Fitting a nanobody to a Bacteroides RelE/ParE toxin

How do you cover an oily patch of protein while accommodating the charges around it? That is the problem posed by this site on a type II toxin-antitoxin system RelE/ParE family toxin from Bacteroides. Its helices present phenylalanine, valine and isoleucine side chains, with lysines, an arginine and a stretch of strand close by.

The target sequence is: MDALKVKWNKSAFRLFVQIVNWYSCNVGQKAAINVTQDFFNAIHHISLHPAIGMFDKKRSTSTKIYRSFLIHPKYRLIYRQTKTTIRIVDIVCNQMNPSL

The starting binder, a 119-residue nanobody, is: QVQLQESGGGLVQPGGSLRLSCAASGFDISDYFMYWVRQAPEKGLEWVSTIIVPVNITYYKDSVKGRFTVSRDNAKNTLYLQMNSLKPEDAAQYYCARGEYPKFDFDYRGQGTQVTVSS

Co-folded model of the target and the binder:
């Protein structure tokens, strides 16, 4: 079974890098590796089963459907599907102000 | 324009070592996933290692773990592959490549450098 190709919005990738670097600097390299693996496991699941994420009513329009996938316990990946890809458009931290 | 230039290949005896280099231009390697892949005659491309350059996290094919080390010099925009304890099955054309996901789904690669292992 072939997974869909993964693409990142540049801003989402930079957020991913910031998150991983925070763990590397403030917790340790093993924590940075573990959180990276958690993101990649989530992205792998989404790439195989794009409908698995929760519908994002706030972001979605009639022509673009956005979904979110929880990376327990702190992060949500925001993504949409095209015909051939999933595109990671944002990462939201549960500990950040939700109104942002 | 995006370019990748591999070098450092050659002929080595089993158990020997080589250090491959990959000079990148037209983009900053610190913004990407970078890969080493290889191709033996009449075989497909085989993934060897990944480095997520901006966070310096590395992954290796099981058969090369402990023998190969990927590293980078961000100031020189250059990726390296240190290959120790080389085996005949490591002989291949080696390429560096750029991508956006840890699997070897890349958008650019270089022309490669040949590694030959023979007694």
């Amino acid at each position: 079974m072939d997974a869909l190709k993964v693409k990142w919005n540049k801003s989402a990738f930079r957020l991913f890098v910031q998150i991983v670097n925070w763990y590397s600097c403030n917790v340790g390299q093993k924590a940075a590796i573990n959180v990276t693996q958690d993101f990649f496991n989530a992205i792998h699941h989404i790439s195989l089963h794009p409908a698995i994420g929760m519908f994002d009513k706030k972001r979605s329009t009639s022509t673009k459907i956005y979904r979110s996938f929880l990376i327990h316990p702190k992060y949500r990946l925001i993504y949409r599907q095209t015909k051939t890809t999933i595109r990671i458009v944002d990462i939201v931290c549960n500990q950040m102000n939700p109104s942002l | 324009q995006v370019q990748l230039q591999e070098s450092g290949g050659g002929l080595v005896q089993p158990g020997g070592s080589l250090r491959l280099s990959c000079a990148a231009s037209g983009f900053d390697i610190s913004d990407y996933f970078m890969y080493w892949v290889r191709q033996a005659p009449e075989k497909g491309l085989e993934w060897v290692s990944t480095i997520i350059v901006p966070v310096n996290i590395t992954y290796y094919k099981d058969s090369v773990k402990g023998r190969f080390t990927v590293s980078r010099d961000n100031a020189k925009n250059t990726l390296y592959l240190q290959m120790n304890s080389l085996k005949p099955e490591d002989a291949a054309q080696y390429y560096c490549a750029r991508g956006e996901y840890p699997k070897f789904d890349f958008d650019y690669r270089g022309q490669g450098t040949q590694v030959t292992v023979s007694s």

All structures and binding outcomes here are computer predictions, not measurements. Residues are numbered sequentially along each chain, without an antibody numbering scheme, and CDR1, CDR2 and CDR3 are the nanobody's binding loops. Each variant makes changes to the best binder so far, the baseline, and is compared with it.

Do Ile52Val, Val55Gln and Ile57Ser together improve the fit to the target?

Result: No, predicted binding worsens sharply. In the baseline's CDR2, Ile52 rests on target Phe40, Val55 on target Val17 and Val20, and Ile57 on target Ala32, Ile33 and Thr36. The variant cannot be placed reliably. Shortening one side chain and making the others polar probably strips away hydrophobic packing, though no single change can be blamed.

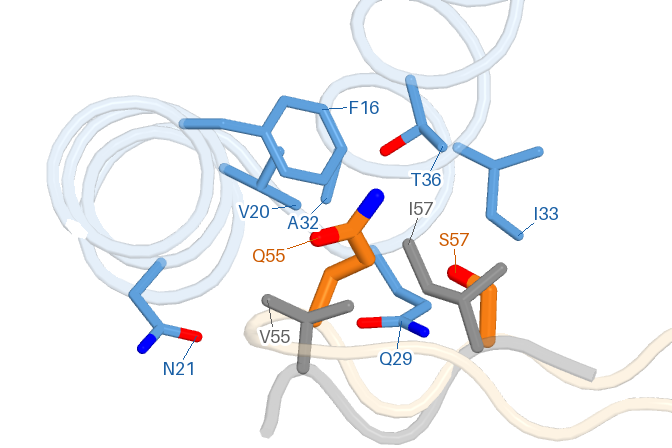
Ile57Ser and Val55Gln are overlaid on the baseline pose, with old side chains gray, new ones orange and target residues, including Val20, Ile33 and Thr36, blue. These views use one predicted model apiece and draw its polar contacts as dashes; some don't hold up in repeat predictions, and the text doesn't count them.

What happens to binding with Pro54Ile and Pro102Met?

Result: Predicted binding decreases greatly. Pro54 in CDR2 lies against target Phe13 and Val17, and Pro102 in CDR3 against target Phe40. Both replacements are hydrophobic, yet no convincing complex emerges, which suggests that shape matters as well as oiliness.

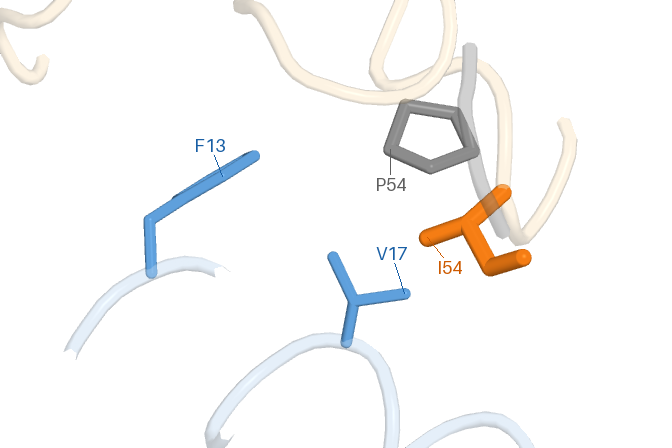
Pro54Ile is shown beside target Phe13 and Val17.

How does predicted affinity respond to Asn56Ile, Glu100Arg and Tyr101Leu?

Result: It falls steeply. Asn56 in CDR2 only grazes target Gln29, but Glu100 in CDR3 lies along target Lys7 and hydrogen bonds to the backbone of target Trp8, while Tyr101 covers target Val6 and Ile43. The variant has no dependable pose. An arginine facing a lysine is one plausible cause, and the missing aromatic ring is another.

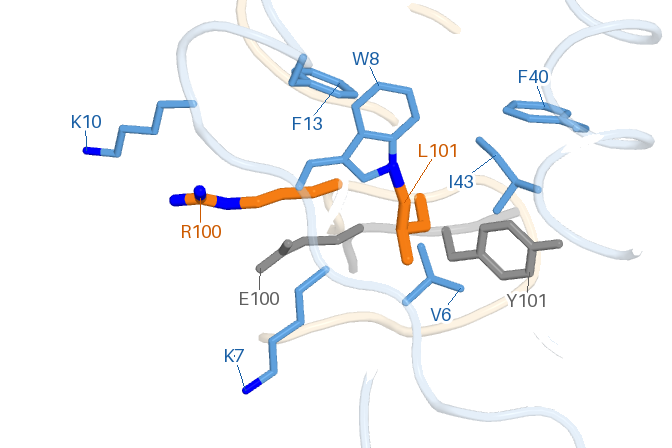
Glu100Arg and Tyr101Leu appear with target Val6, Lys7, Trp8 and Ile43.

How does binding shift, if at all, with Ile57Glu, Tyr59Val and Glu100Asp?

Result: It shifts far downward in the prediction. The new contacts are uncertain, but the old ones suggest reasons. A charge replaces the nonpolar Ile57, CDR2 loses the Tyr59 ring that meets target Phe40, and the shorter acid at position 100 may no longer reach the backbone of target Trp8.

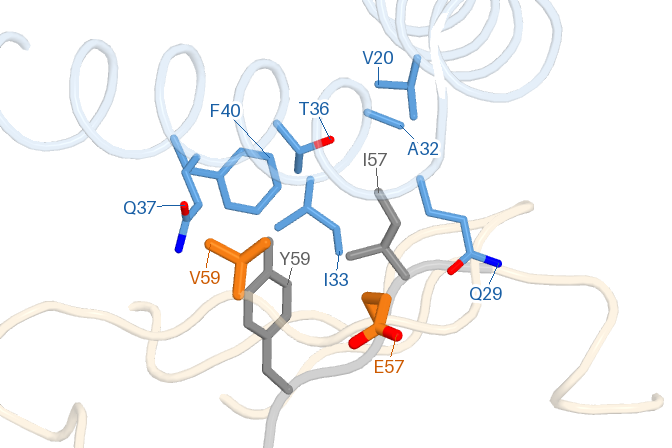
Ile57Glu and Tyr59Val are drawn with target Ile33, Thr36 and Phe40.

Does Asp31Leu affect how the nanobody binds?

Result: It seems to, as modelled binding weakens. Asp31 in CDR1 only brushes target Phe13, yet with leucine there the binder has no clear placement. So slight a contact does not explain the loss.

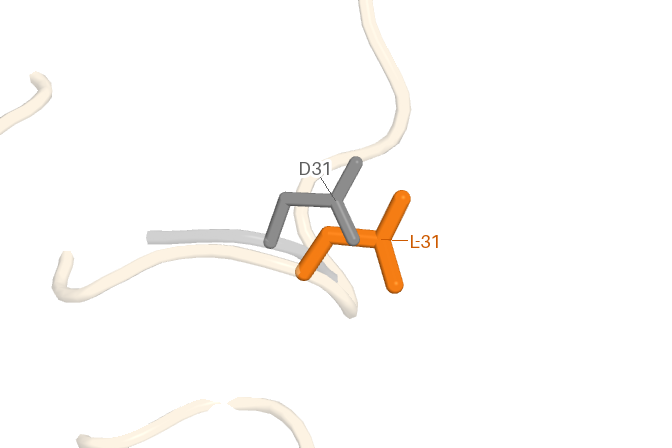
Asp31Leu is shown with no target residue close enough to draw.

What is Pro54Ala expected to do to complex formation?

Result: Complex formation is predicted to be strongly favored, and this variant becomes the baseline. Alanine keeps the contact with target Val17 and gives up the one with target Phe13, so extra contact is not the explanation. A smaller side chain may sit more comfortably against the helix, or removing the proline ring may let CDR2 relax.

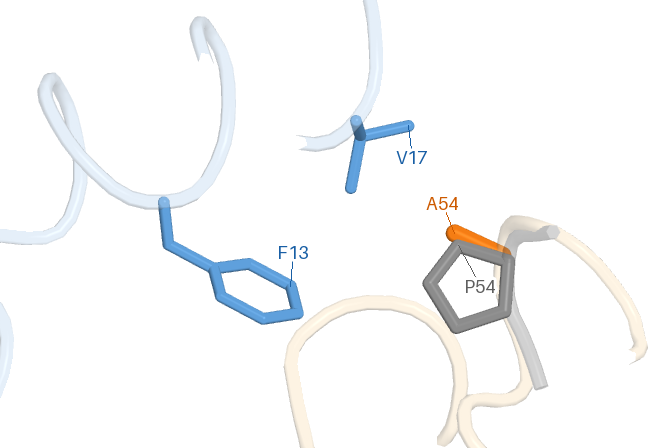
Pro54Ala appears next to target Phe13 and Val17.

Does Val55Met improve complementarity at the interface?

Result: No, computed binding is much worse. Methionine still meets target Val17 and Val20 and also reaches target Phe16, but the binder's Ile57 loses its hold on target Ile33 and Thr36. The longer side chain may make its new contact at the cost of lifting the neighboring part of CDR2 away.

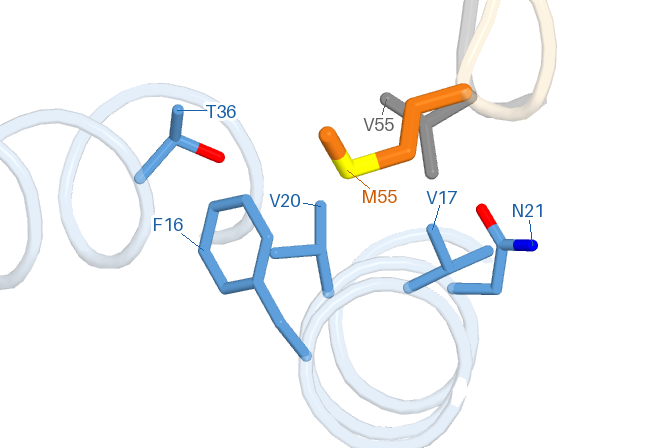
Val55Met is shown among target Phe16, Val17 and Val20.

What happens to binding when Ser30Thr and Pro102Phe are introduced?

Result: Predicted binding increases, and both changes join the baseline. Position 30 in CDR1 skims target Phe13 before and after. Phe102 takes over the proline's contact with target Phe40, while Ile57 slips off target Thr36. Pairing aromatic rings is an appealing explanation for the gain, but neither change is tested alone.

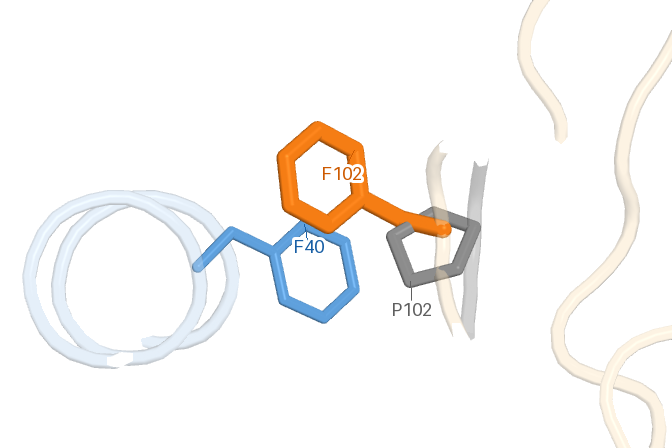
Pro102Phe is drawn beside target Phe40.

What does Ala54Ile do to predicted affinity?

Result: It falls a long way. Alanine sits against target Val17, whereas isoleucine leaves the binder without a trustworthy pose. Because this change comes alone, it is good evidence that the space beside the helix is too tight for a branched side chain, even a hydrophobic one.

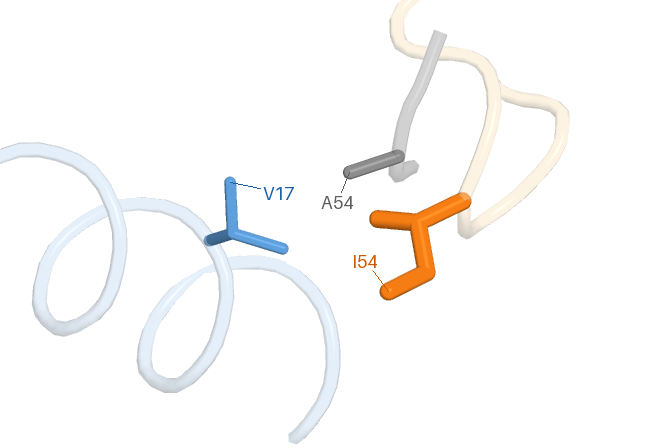
Ala54Ile appears with target Val17.

Which way, if any, does binding shift with Val55Lys, Ile57Asp and Tyr101Ile?

Result: Modelled binding shifts sharply downward. In the baseline, Val55 and Ile57 cover target Val17, Val20 and Ile33, and Tyr101 covers target Val6 and Ile43. No reliable arrangement is found for the variant. Burying charges against those nonpolar groups would be costly, and losing the tyrosine ring may add to the penalty.

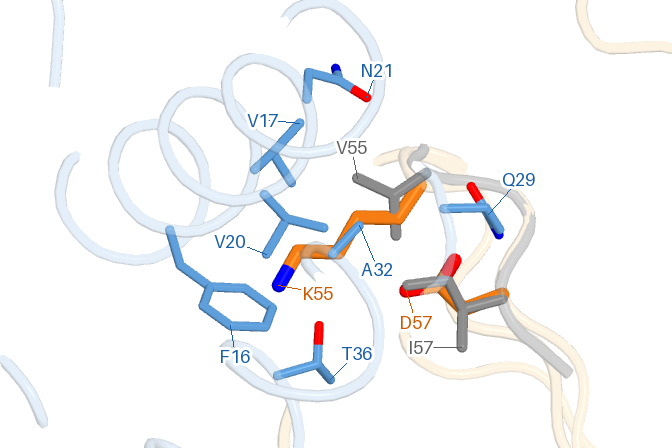
Val55Lys and Ile57Asp are overlaid on the baseline pose near target Val17, Val20, Ala32 and Thr36.

Do Ala54Asp and Ile57Ala affect binding?

Result: They seem to, with predicted binding far weaker and the complex poorly defined. Aspartate brings a charge to the spot where alanine meets target Val17, and trimming Ile57 removes carbons that reach toward target Ile33. Either could undermine CDR2.

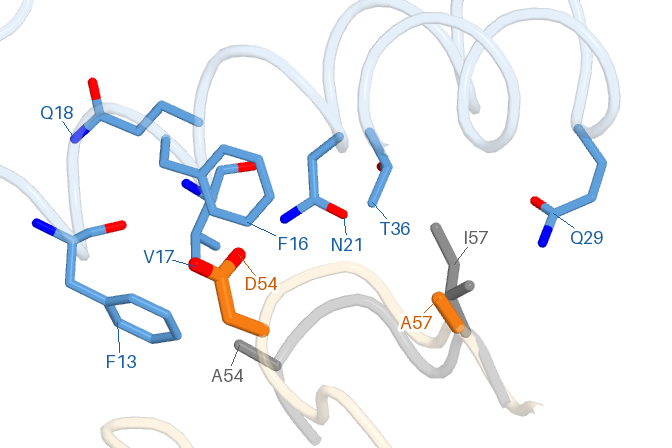
Ile57Ala and Ala54Asp are laid onto the baseline pose near target Phe13, Val17 and Thr36.

What is the outlook for complex formation with Tyr32Phe?

Result: It is predicted to be essentially unaffected, and the baseline keeps tyrosine. Tyr32 in CDR1 lightly touches target Lys10 and Phe13, and phenylalanine retains only the latter contact. The hydroxyl group appears to contribute little at this edge of the interface.

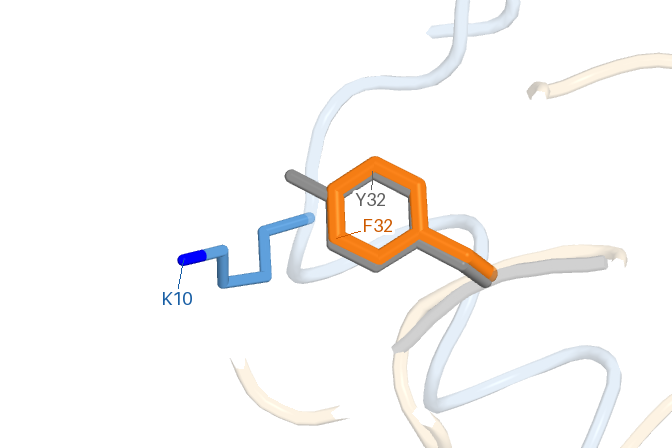
Tyr32Phe is shown near target Lys10.

Does Ile52Asn give a better match to the target surface?

Result: No, predicted binding worsens severely. Ile52 presses against target Phe40, and with asparagine the binder has no well-supported position. The side chains are broadly similar in size, so the likely problem is polarity: an amide gives up water and gets little back from a phenyl ring.

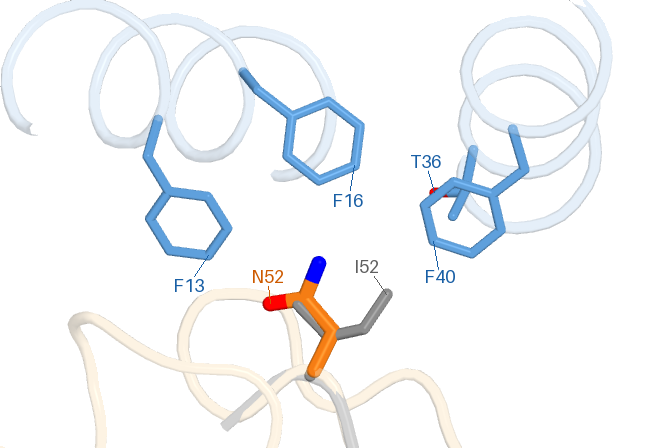
Ile52Asn is overlaid on the baseline pose with target Phe13, Phe16, Thr36 and Phe40.

What becomes of binding with Phe33Met, Ala54Trp and Lys103Ser?

Result: Computed binding decreases greatly. Phe33 in CDR1 spans target Phe13 and Phe40, Ala54 meets target Val17, and Lys103 in CDR3 just reaches target His44. The variant's contacts cannot be read with confidence. Tryptophan probably crowds position 54, as isoleucine seems to, although the other changes may also hurt.

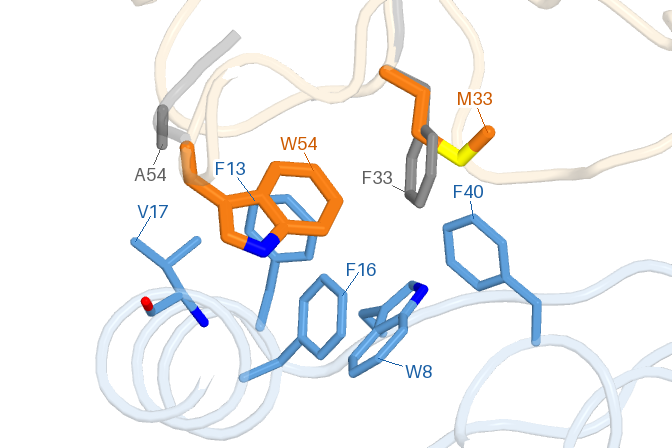
Ala54Trp and Phe33Met are laid onto the baseline pose beside target Phe13, Val17 and Phe40.

Where does predicted affinity go with Tyr32Arg, Phe33Glu and Tyr101Ser?

Result: It drops steeply, and no credible pose remains. Tyr32 is peripheral, but Phe33 and Tyr101 both cover hydrophobic target surface. An acid facing target Phe13 and Phe40, and a small serine facing target Val6 and Ile43, are probably poor substitutes for those rings.

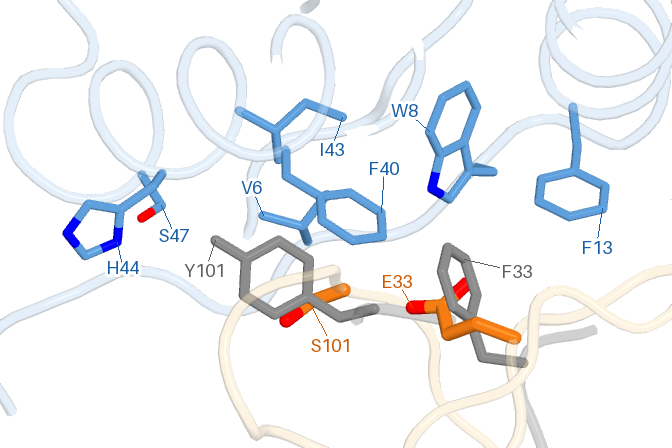
Tyr101Ser and Phe33Glu appear with target Val6, Phe13, Phe40 and Ile43.

Does binding shift at all with Asp105Asn?

Result: Predicted binding hardly moves, so the baseline stays as it is. Asp105 in CDR3 forms a salt bridge with target Lys5. Asparagine instead leans on that lysine and hydrogen bonds to the backbone of target Val6, which may roughly repay the lost charge pairing.

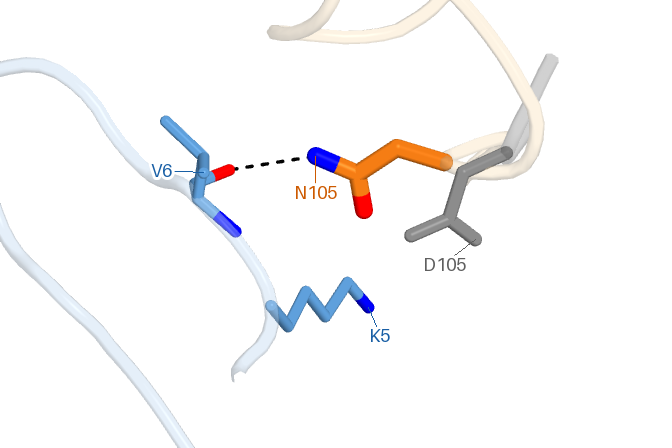
Asp105Asn is drawn with target Lys5 and Val6.

Do Phe33Val, Ala54Pro and Asp105Asn together alter binding?

Result: They appear to, as modelled binding weakens. Val33 loses target Phe40 and only grazes target Phe13, Pro54 regains its contact with target Phe13, and Asn105 trades the salt bridge for faint contact with target Lys5 and Val6. Elsewhere, Ile57 recovers target Thr36 and Tyr101 hydrogen bonds to the backbone of target His44, without making up the difference. The earlier single changes make the proline more suspect than the asparagine, and the lost ring may matter too.

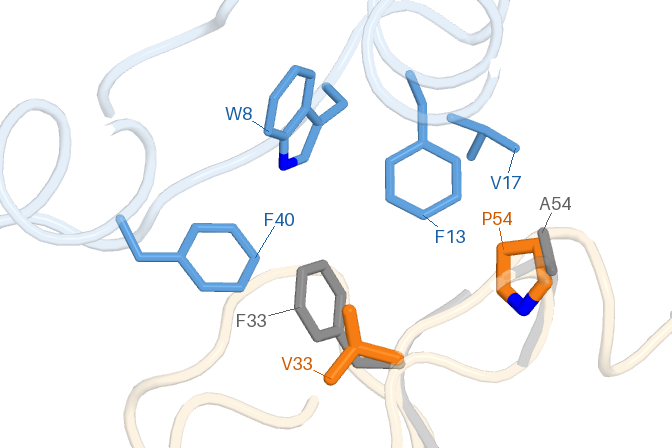
Ala54Pro and Phe33Val are shown with target Phe13, Val17 and Phe40.

How should Asp28Thr and Lys103Asp affect complex formation?

Result: Complex formation is predicted to be strongly disfavored. Position 28 in CDR1 makes no lasting target contact either way, and position 103 loses only a light touch on target His44. The larger differences lie elsewhere: Asp105 gains packing against target Lys5, but the baseline's salt bridges from Asp31 to target Arg14 and from Glu100 to target Lys7 disappear. The changes may act indirectly, by altering how the loops sit.

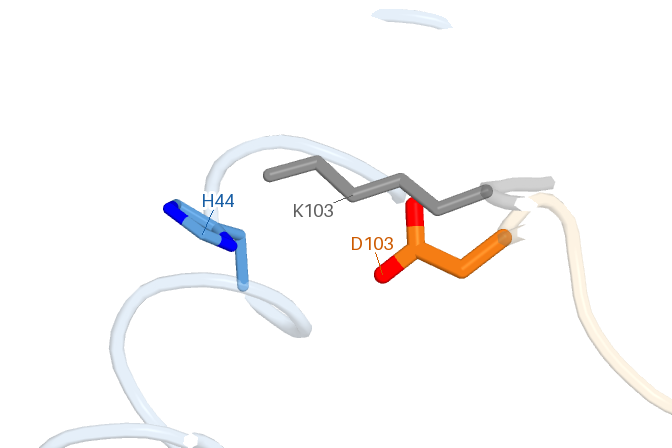
Lys103Asp appears near target His44.

Do Tyr101Trp, Phe104Gly and Asp105Asn improve complementarity with the target?

Result: Yes, predicted binding improves, and all three CDR3 changes are kept. Trp101 holds on to target Val6 and Ile43 and extends to target Phe40 and His44. Position 104 has no persistent target contact before or after, and Asn105 rests against target Lys5 in place of the salt bridge. The broader ring plausibly covers this surface more fully, but its effect cannot be separated from those of its companions.

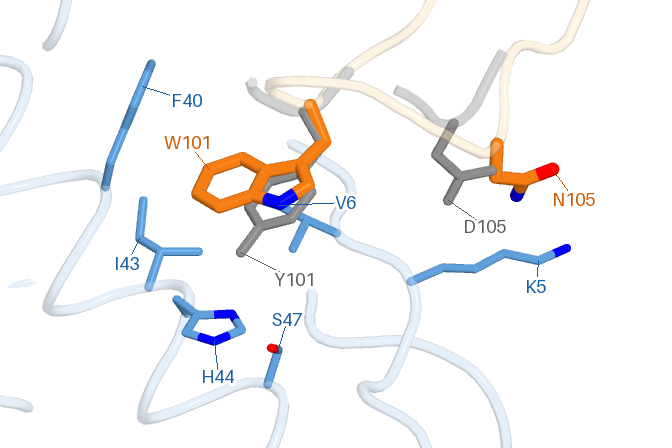
Tyr101Trp and Asp105Asn are drawn with target Lys5, Val6, Phe40, Ile43 and His44.

That variant is the best of the series, with predicted binding far better than that of the starting design. It carries Ser30Thr, Pro54Ala, Tyr101Trp, Pro102Phe, Phe104Gly and Asp105Asn.

Its sequence is: QVQLQESGGGLVQPGGSLRLSCAASGFDITDYFMYWVRQAPEKGLEWVSTIIVAVNITYYKDSVKGRFTVSRDNAKNTLYLQMNSLKPEDAAQYYCARGEWFKGNFDYRGQGTQVTVSS

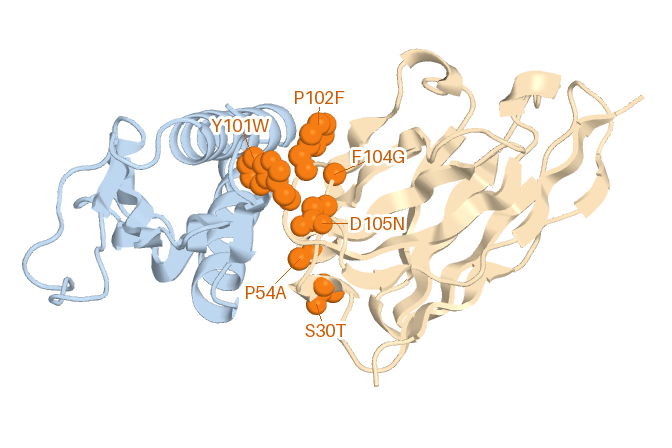
The whole final complex is shown with the target pale blue, the binder pale orange and the side chains that differ from the start as orange spheres.

So what does this target want from a binder? The predictions favor a hydrophobic cluster around target Phe40, supplied by the binder's Phe33, Ile52, Tyr59, Trp101 and Phe102. The case for a nonpolar residue at position 52 rests on a single change, while the support for aromatic rings at the others comes from combinations. Along the helix bearing target Val17 and Val20, size matters as well: the predictions prefer a small alanine at binder position 54 and a compact valine at 55, with Ile57 reaching across to target Ile33.

Around that core, the favored design pairs Asp31 with target Arg14 and Glu100 with target Lys7, and Glu100 also hydrogen bonds to the backbone of target Trp8. The edge has some latitude, since binder position 105 accepts aspartate or asparagine and position 32 accepts tyrosine or phenylalanine.

The predictions argue against polar or charged side chains on the hydrophobic face, proline or bulk at position 54, methionine at 55 and leucine at 31. They also call for care with peripheral charges such as the binder's Asp28 and Lys103, where changes can coincide with broken salt bridges elsewhere. Overall, they favor closely fitted nonpolar side chains at the center, with acids placed to meet the target's positive rim.